An arginine on a helix of the target, a PTS EIIA type-2 domain-containing protein from Hyphomicrobiales, bordered a largely hydrophobic groove occupied by the second helix of a 94-residue minibinder. All structures were modelled, and every verdict on binding was a prediction from those models rather than a measurement.

Target sequence: MKASDFVGPGNVVLGLAAPSKAKVIEAIAKQAGAALGIPDSVILDALMRRESLGSTGVGDGVAIPHAPVPGLARPVGWLASLARPIDFDAIDAGPVDIVLVLLTPVQTHREHLNVLACLARRLRSQEVLQGIRAASSAAQLHEALVGP

Starting binder: SKKKVLKKLKKSVEELLEKVKRLPGNMSDSIYEPLEDMLDRIFLIIYYNASEDETDVIDQFWKTYVGYEKKDEEEIIEELEELIEVLEELIEQQ

Predicted structure:
Amino acid sequence: MKASDFVGPGNVVLGLAAPSKAKVIEAIAKQAGAALGIPDSVILDALMRRESLGSTGVGDGVAIPHAPVPGLARPVGWLASLARPIDFDAIDAGPVDIVLVLLTPVQTHREHLNVLACLARRLRSQEVLQGIRAASSAAQLHEALVGP
Amino acid sequence: SKKKVLKKLKKSVEELLEKVKRLPGNMSDSIYEPLEDMLDRIFLIIYYNASEDETDVIDQFWKTYVGYEKKDEEEIIEELEELIEVLEELIEQQ
């Protein structure tokens, strides 16, 4: 399995401007809701409930917010590069400028962990992070994540 | 640093262990569901911060743990104590 299985070319947000963790997640939930035909409040509430149990800021400026969402047939993700780094209460105490939201079907305990592991391994590559941070278009941003 | 992240993560697991020890007998679904989400975060951070060899060890531990059947309080305590030992070993390898 690979990142391109979960993050399509249209599932990227270049230079997202938002002042806080909650506003970043809200903006991505709005895009996901429009794309999936699911109310954005349902997605936002699921992501914020999960995030409240402990930050998904994993280090190196990366956060991977995730939650099960009713009505999904398969896992789907959104990659955002942030216009400015924000406080995300990350484990390394650093600000976050790269956010990958993963939405999963309900009742997929083992499968969502495999997807999270796949995405985490991709995002720990310094070459990938450099490409994401250097991207100047949606196509470049997507290619940085899913390219060789 | 990776060692600093692993130490913070170990502290998080220790705090979770203390919360579980303070629960009444019988674990309820309202306690088990938040615990499961907290463990998902812990494994996500390990997957991001550990080397490939270290993630193989954690994957094997997770497969043993993730018989995600409802477990009694004592079983959960033993598994969290084992996870702390795994984290101590990973920290020492740094």

Each mutant was compared with its parent, the best design to that point. Substitutions refer to the binder.

## Position 45

The first mutant had tyrosine in place of Ile45, a second-helix residue resting against target Ile91. Predicted recognition of the target was poorer, and the parent stayed. Tyrosine still touched Ile91 but gained no partner, suggesting that its rigid ring suited the spot less well.

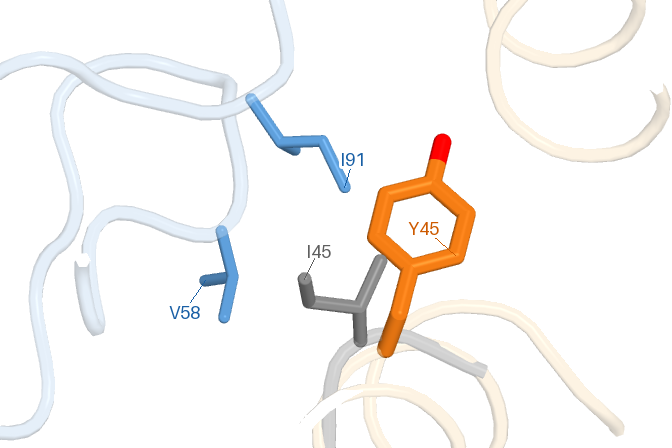
Tyrosine in place of Ile45 near target Val58 and Ile91, with the old side chain gray, the new orange and target residues blue. Each close-up shows one of several predicted models, with close polar atoms joined by dashes; only those that persist from model to model count as bonds in the text.

## Position 9

Proline was put in place of Leu9, a first-helix residue without lasting target contact. Modelled binding was far weaker, and the mutant was dropped. No reliable pose emerged, probably because proline, lacking an amide hydrogen, disrupted the helix.

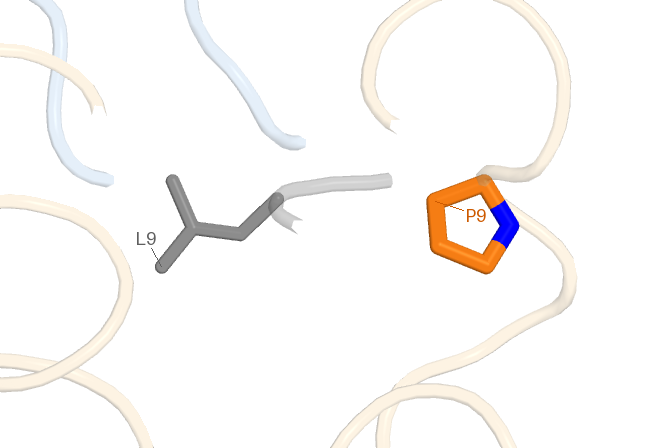
Proline in place of Leu9, overlaid on the parent's pose.

## Positions 50 and 63

This mutant had tyrosine in place of Ala50, a loop residue whose backbone hydrogen-bonded to target Arg124, and glutamine in place of Lys63, which had no regular contact. Predicted binding weakened, so neither was kept. The backbone bond survived, Gln63 grazed target Arg110, and binder Glu33 paired with target Arg49, leaving the decline unexplained.

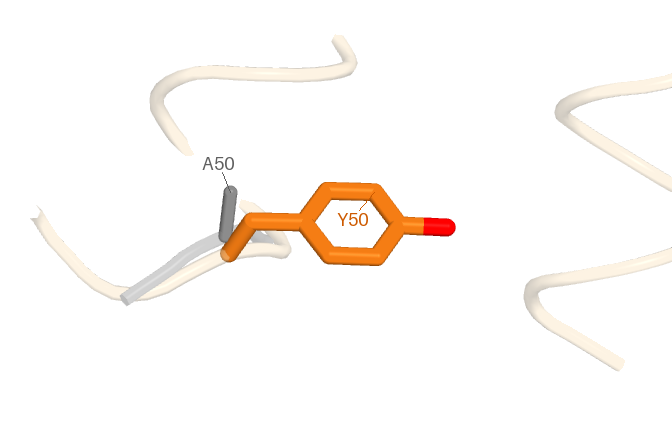
Tyrosine in place of Ala50.

## Positions 33 and 37

The second helix received aspartate in place of Glu33, which had no stable partner, and glycine in place of Asp37, which lay against target Arg50 and Leu53. The mutant showed better computed binding and became the parent. Asp33 formed a salt bridge with Arg50, Gly37 only brushed the old partners, and binder Tyr47 gained a hydrogen bond to target Arg121. Better charge pairing may have helped, though neither substitution was tested alone.

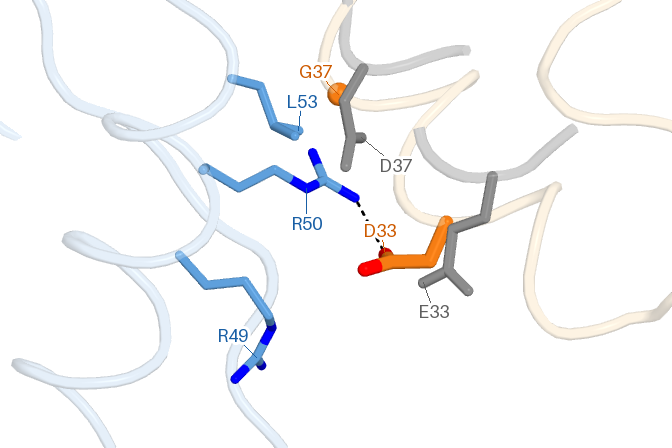
Aspartate in place of Glu33 and glycine in place of Asp37, with target Arg49, Arg50 and Leu53.

## Positions 40 and 48

Glutamine went in place of Asp40, which bonded to target Arg50 and His112, and aspartate in place of Tyr48. That tyrosine filled a pocket lined by target Val58, Val62, Ala120, Leu123 and Arg124, hydrogen-bonding to Asp60 and the Leu123 backbone. The mutant was predicted to underperform the parent badly and was discarded. It had no dependable pose; plausibly, Asp48 left the pocket unfilled and repelled Asp60, although Gln40 may have contributed.

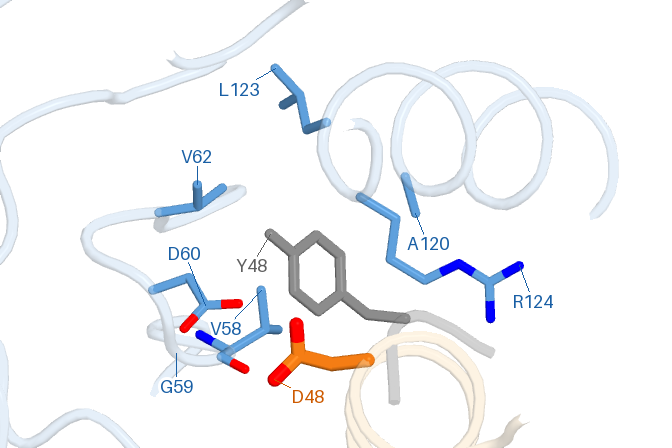
Aspartate in place of Tyr48, with target Val58, Asp60, Leu123 and Arg124.

## Positions 44 and 45

Isoleucine was placed instead of Leu44, which nestled among target Val58, Ile64 and Leu116, and valine in place of Ile45, beside target Ile91. The modelled mutant appeared a weaker binder and was set aside. Val45 still reached Ile91, but Ile44 lost Val58, and binder Arg41 lost its bond to the target Gly54 backbone. These β-branched side chains perhaps filled the groove less completely.

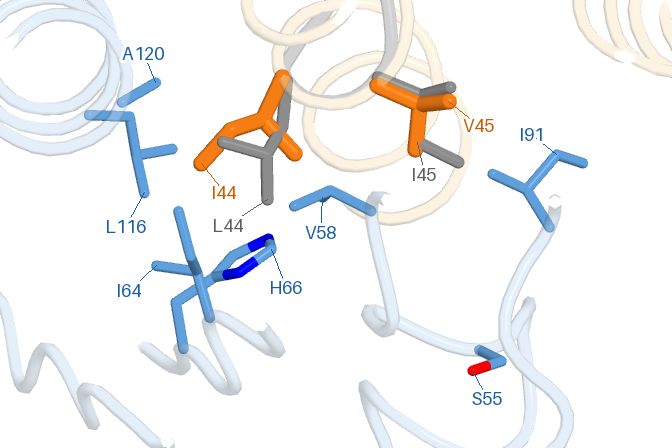
Isoleucine in place of Leu44 and valine in place of Ile45, with target Val58, Ile64, Ile91 and Leu116.

## Position 65

The third helix took arginine in place of Tyr65, which leaned on target Arg110 and hydrogen-bonded to it through the backbone. Predicted recognition was better, making this the parent. Arg65 scarcely touched Arg110, so the contacts did not account for the gain.

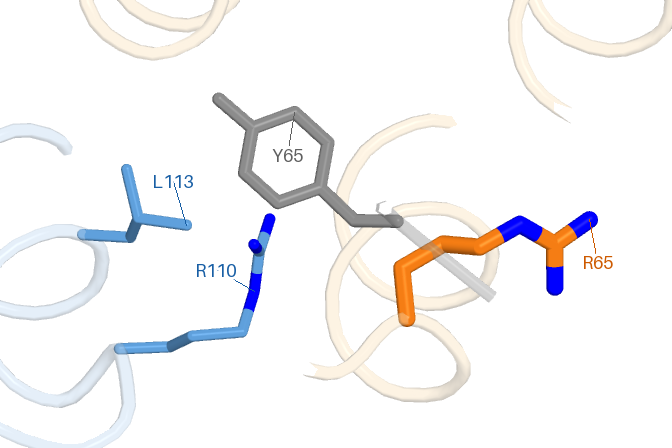
Arginine in place of Tyr65, with target Arg110 and Leu113.

## Positions 48 and 52

This mutant carried histidine in place of the pocket-filling Tyr48 and valine in place of Glu52, a loop residue skimming target Arg121 and Arg124. Modelled binding was about the same, and the parent stood. His48 retained the bond to target Asp60 and added one to the Ala120 backbone, while Val52 grazed Arg121. Contacts elsewhere came and went, but a smaller hydrogen-bonding ring seemed acceptable in the pocket.

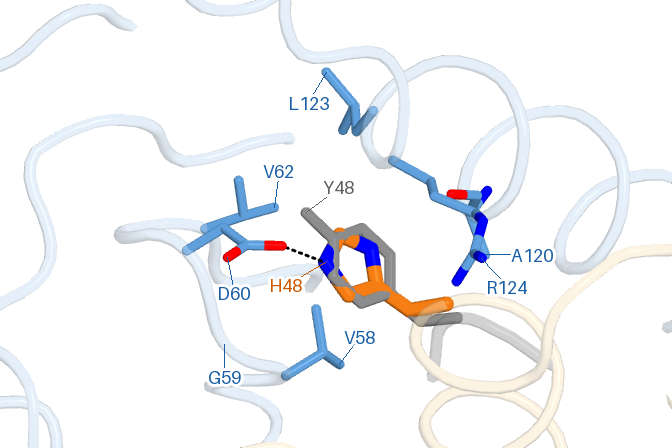
Histidine in place of Tyr48, with target Val58, Asp60, Ala120 and Arg124.

## Positions 45 and 47

Methionine went in place of Ile45, next to target Ile91, and valine in place of Tyr47, which touched target Ala117 and bonded to Arg121 and Arg124. Predicted binding improved, and both were carried forward. Met45 reached target Thr56 and Val58 as well as Ile91. Val47 gave up the Arg121 bond but kept Ala117 and its backbone bond to Arg124. Methionine's flexible reach may have fitted where tyrosine and valine had not, though credit belonged to the pair.

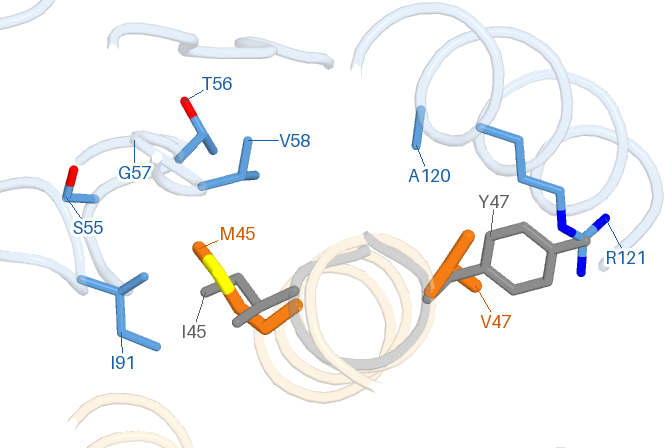
Methionine in place of Ile45 and valine in place of Tyr47, with target Thr56, Val58, Ile91 and Arg121.

## Positions 40 and 44

Leucine was introduced in place of Asp40, the partner of target Arg50 and His112, with phenylalanine in place of Leu44 in the groove. Computed binding was much poorer, and both were abandoned. No convincing pose was found. The ring may have crowded the groove, or leucine may have suited its polar surroundings poorly.

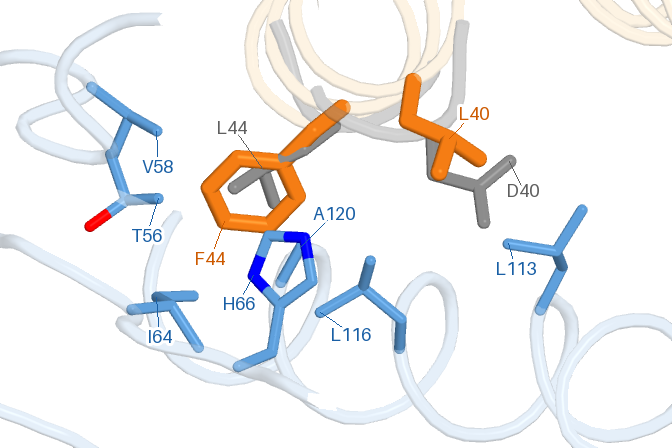
Leucine in place of Asp40 and phenylalanine in place of Leu44, with target Val58, Ile64, His66 and Leu116.

## Positions 34 and 49

The second helix received aspartate in place of Pro34, which brushed target Leu53, and methionine in place of Asn49, which hydrogen-bonded to the target Val58 backbone. The mutant was predicted to outbind the parent and succeeded it. Asp34 formed a salt bridge with target Arg49 and settled against Leu53, whereas Met49 found no lasting partner. Binder Lys8 also bonded to the target Ile91 backbone, and binder Glu69 paired with target Arg110. The added charge pairs probably outweighed the lost bond.

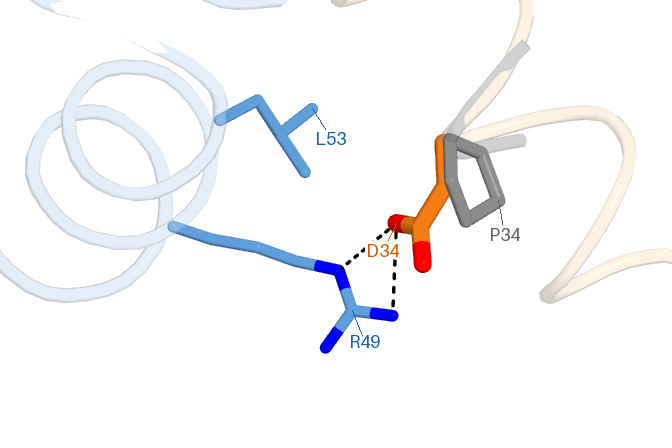
Aspartate in place of Pro34, with target Arg49 and Leu53.

## Position 52

Aspartate was tried in place of Glu52, which now had no persistent contact. In the model, the mutant seemed no different as a binder and was not adopted. Asp52 formed a salt bridge with target Arg124, perhaps too exposed to solvent to add much.

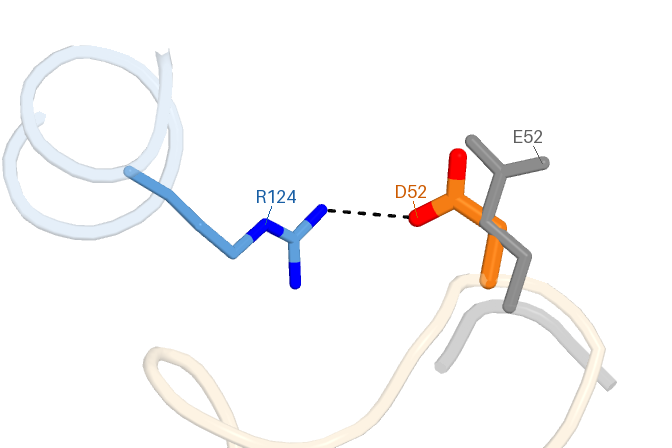
Aspartate in place of Glu52, with target Arg124.

## Positions 40 and 59

This mutant had alanine in place of Asp40, which engaged target Arg50, His112 and Leu113, and glutamine in place of Asp59, a third-helix residue without regular contact. Predicted recognition was far poorer, so the parent remained. Ala40 made only glancing contacts and Gln59 no steady ones, while target Arg50 exchanged binder Glu36 for Asp33. Lost polar bonds or reduced negative charge might have mattered, but the pairing obscured the cause.

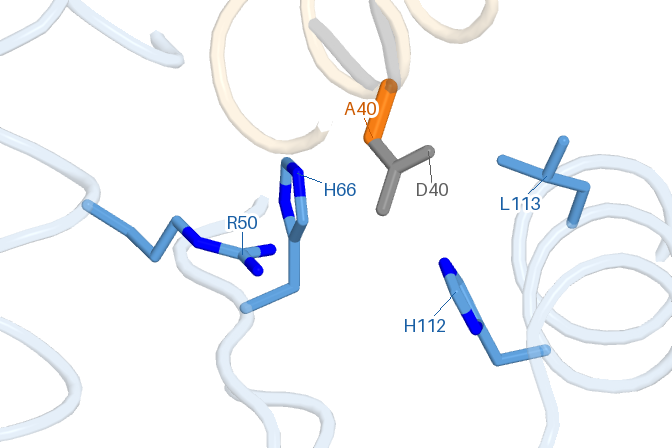
Alanine in place of Asp40, with target Arg50, His66, His112 and Leu113.

## Positions 43 and 50

Arginine went in place of Phe43, which covered target Leu113 and Ala117, and valine in place of Ala50, whose backbone bonded to target Arg124. Modelled binding was much weaker, and neither was retained. Val50 kept that bond; Arg43 bonded to target His112 but left Ala117, and binder Val5 lost target Ile91 and Asp92. A charge on this hydrophobic patch was a plausible liability, although both mutants that enlarged residue 50 had fared worse.

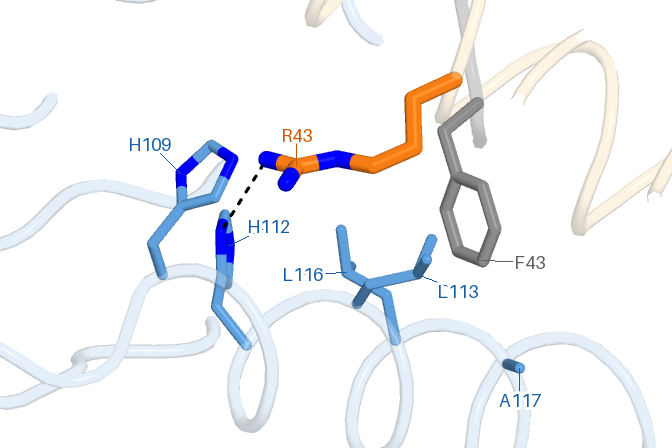
Arginine in place of Phe43, with target His112, Leu113 and Ala117.

## Positions 9 and 62

Phenylalanine was put in place of Leu9, which grazed target Ile91, and glutamine in place of Trp62, which rested on target Leu113. Predicted binding weakened greatly, and the mutant was dropped. Both new residues touched the target only lightly, and binder Lys8 and Met45 lost their respective bond and packing with Ile91. Uncovering Leu113 or displacing the first helix could have been responsible.

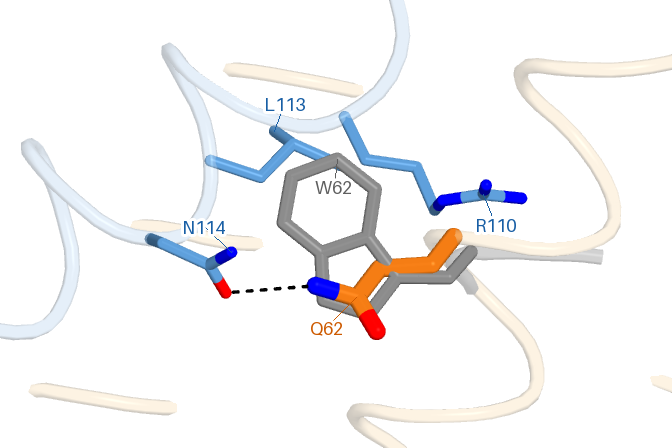
Glutamine in place of Trp62, with target Arg110, Leu113 and Asn114 and the parent overlaid on the new pose.

## Positions 32 and 43

This mutant carried tryptophan in place of Tyr32, which lacked steady contact, and tyrosine in place of Phe43, over target Leu113 and Ala117. It showed essentially unchanged computed binding, leaving the parent in place. Trp32 stayed disengaged and Tyr43 kept both partners, suggesting that either ring served at position 43.

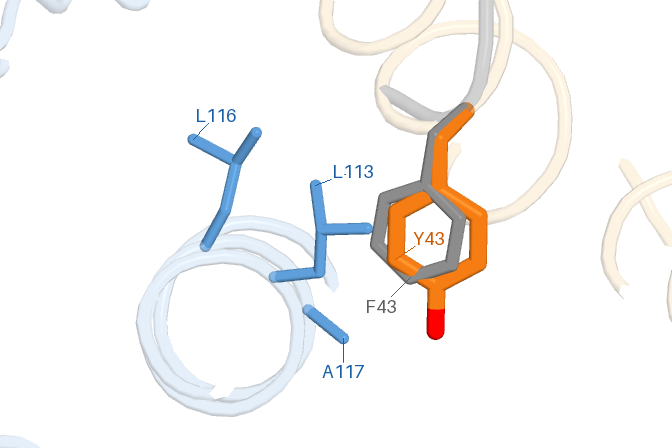
Tyrosine in place of Phe43, with target Leu113, Leu116 and Ala117.

## Positions 40 and 52

Alanine in place of Asp40, the partner of target Arg50 and His112, was combined with aspartate in place of the unengaged Glu52. The mutant was predicted roughly to match the parent and was not adopted. Ala40 lost its predecessor's bonds, but binder Asp33, Glu36 and Asp52 engaged target Arg50, His112 and Arg124, respectively. Neighbouring acids apparently compensated, so losing Asp40 could not by itself explain the earlier decline with Gln59.

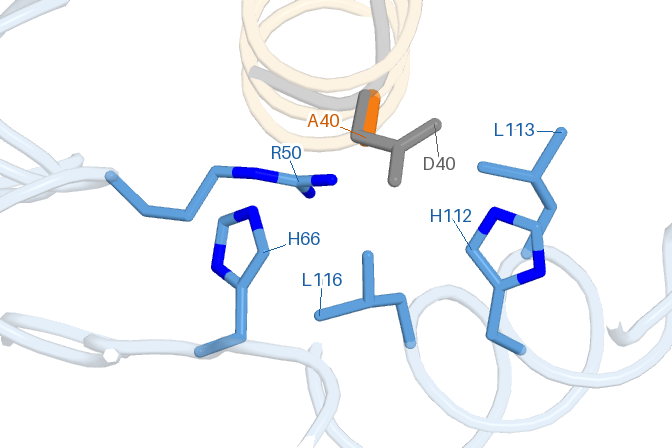
Alanine in place of Asp40, with target Arg50, His66, His112 and Leu113.

## What the predictions favored

The best design, predicted to bind far better than the start and with a confidently modelled interface, carried Asp33, Asp34, Gly37, Met45, Val47, Met49 and Arg65.

Final binder: SKKKVLKKLKKSVEELLEKVKRLPGNMSDSIYDDLEGMLDRIFLMIVYMASEDETDVIDQFWKTRVGYEKKDEEEIIEELEELIEVLEELIEQQ

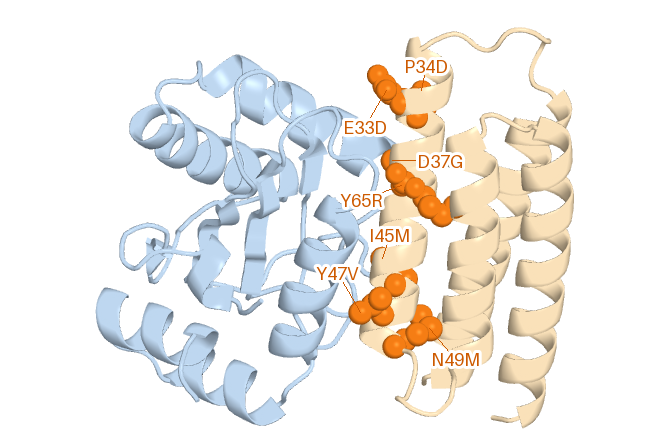
The final complex, with the target pale blue, the binder pale orange and substituted side chains as orange spheres.

The predictions favored a hydrophobic core on the binder's second helix: leucine at 44 against target Val58, Ile64 and Leu116, methionine at 45 reaching Thr56 and Ile91, and a hydrogen-bonding ring at 48, tyrosine or histidine, facing Asp60. Aromatic residues at binder positions 43 and 62 covered target Leu113, while the backbone at 47 and 50 held target Arg124.

Around this core, the models favored acids at binder positions 34, 36, 40 and 69 facing target Arg49, Arg50 and Arg110, although Asp40 could be replaced in one context and an extra bridge to Arg124 brought no evident gain. They disfavored proline at 9 and tyrosine at 45. Less certainly, because the substitutions came in pairs, they argued against charge at 43 or 48, isoleucine or phenylalanine at 44, larger residues at 50 and loss of the ring at 62.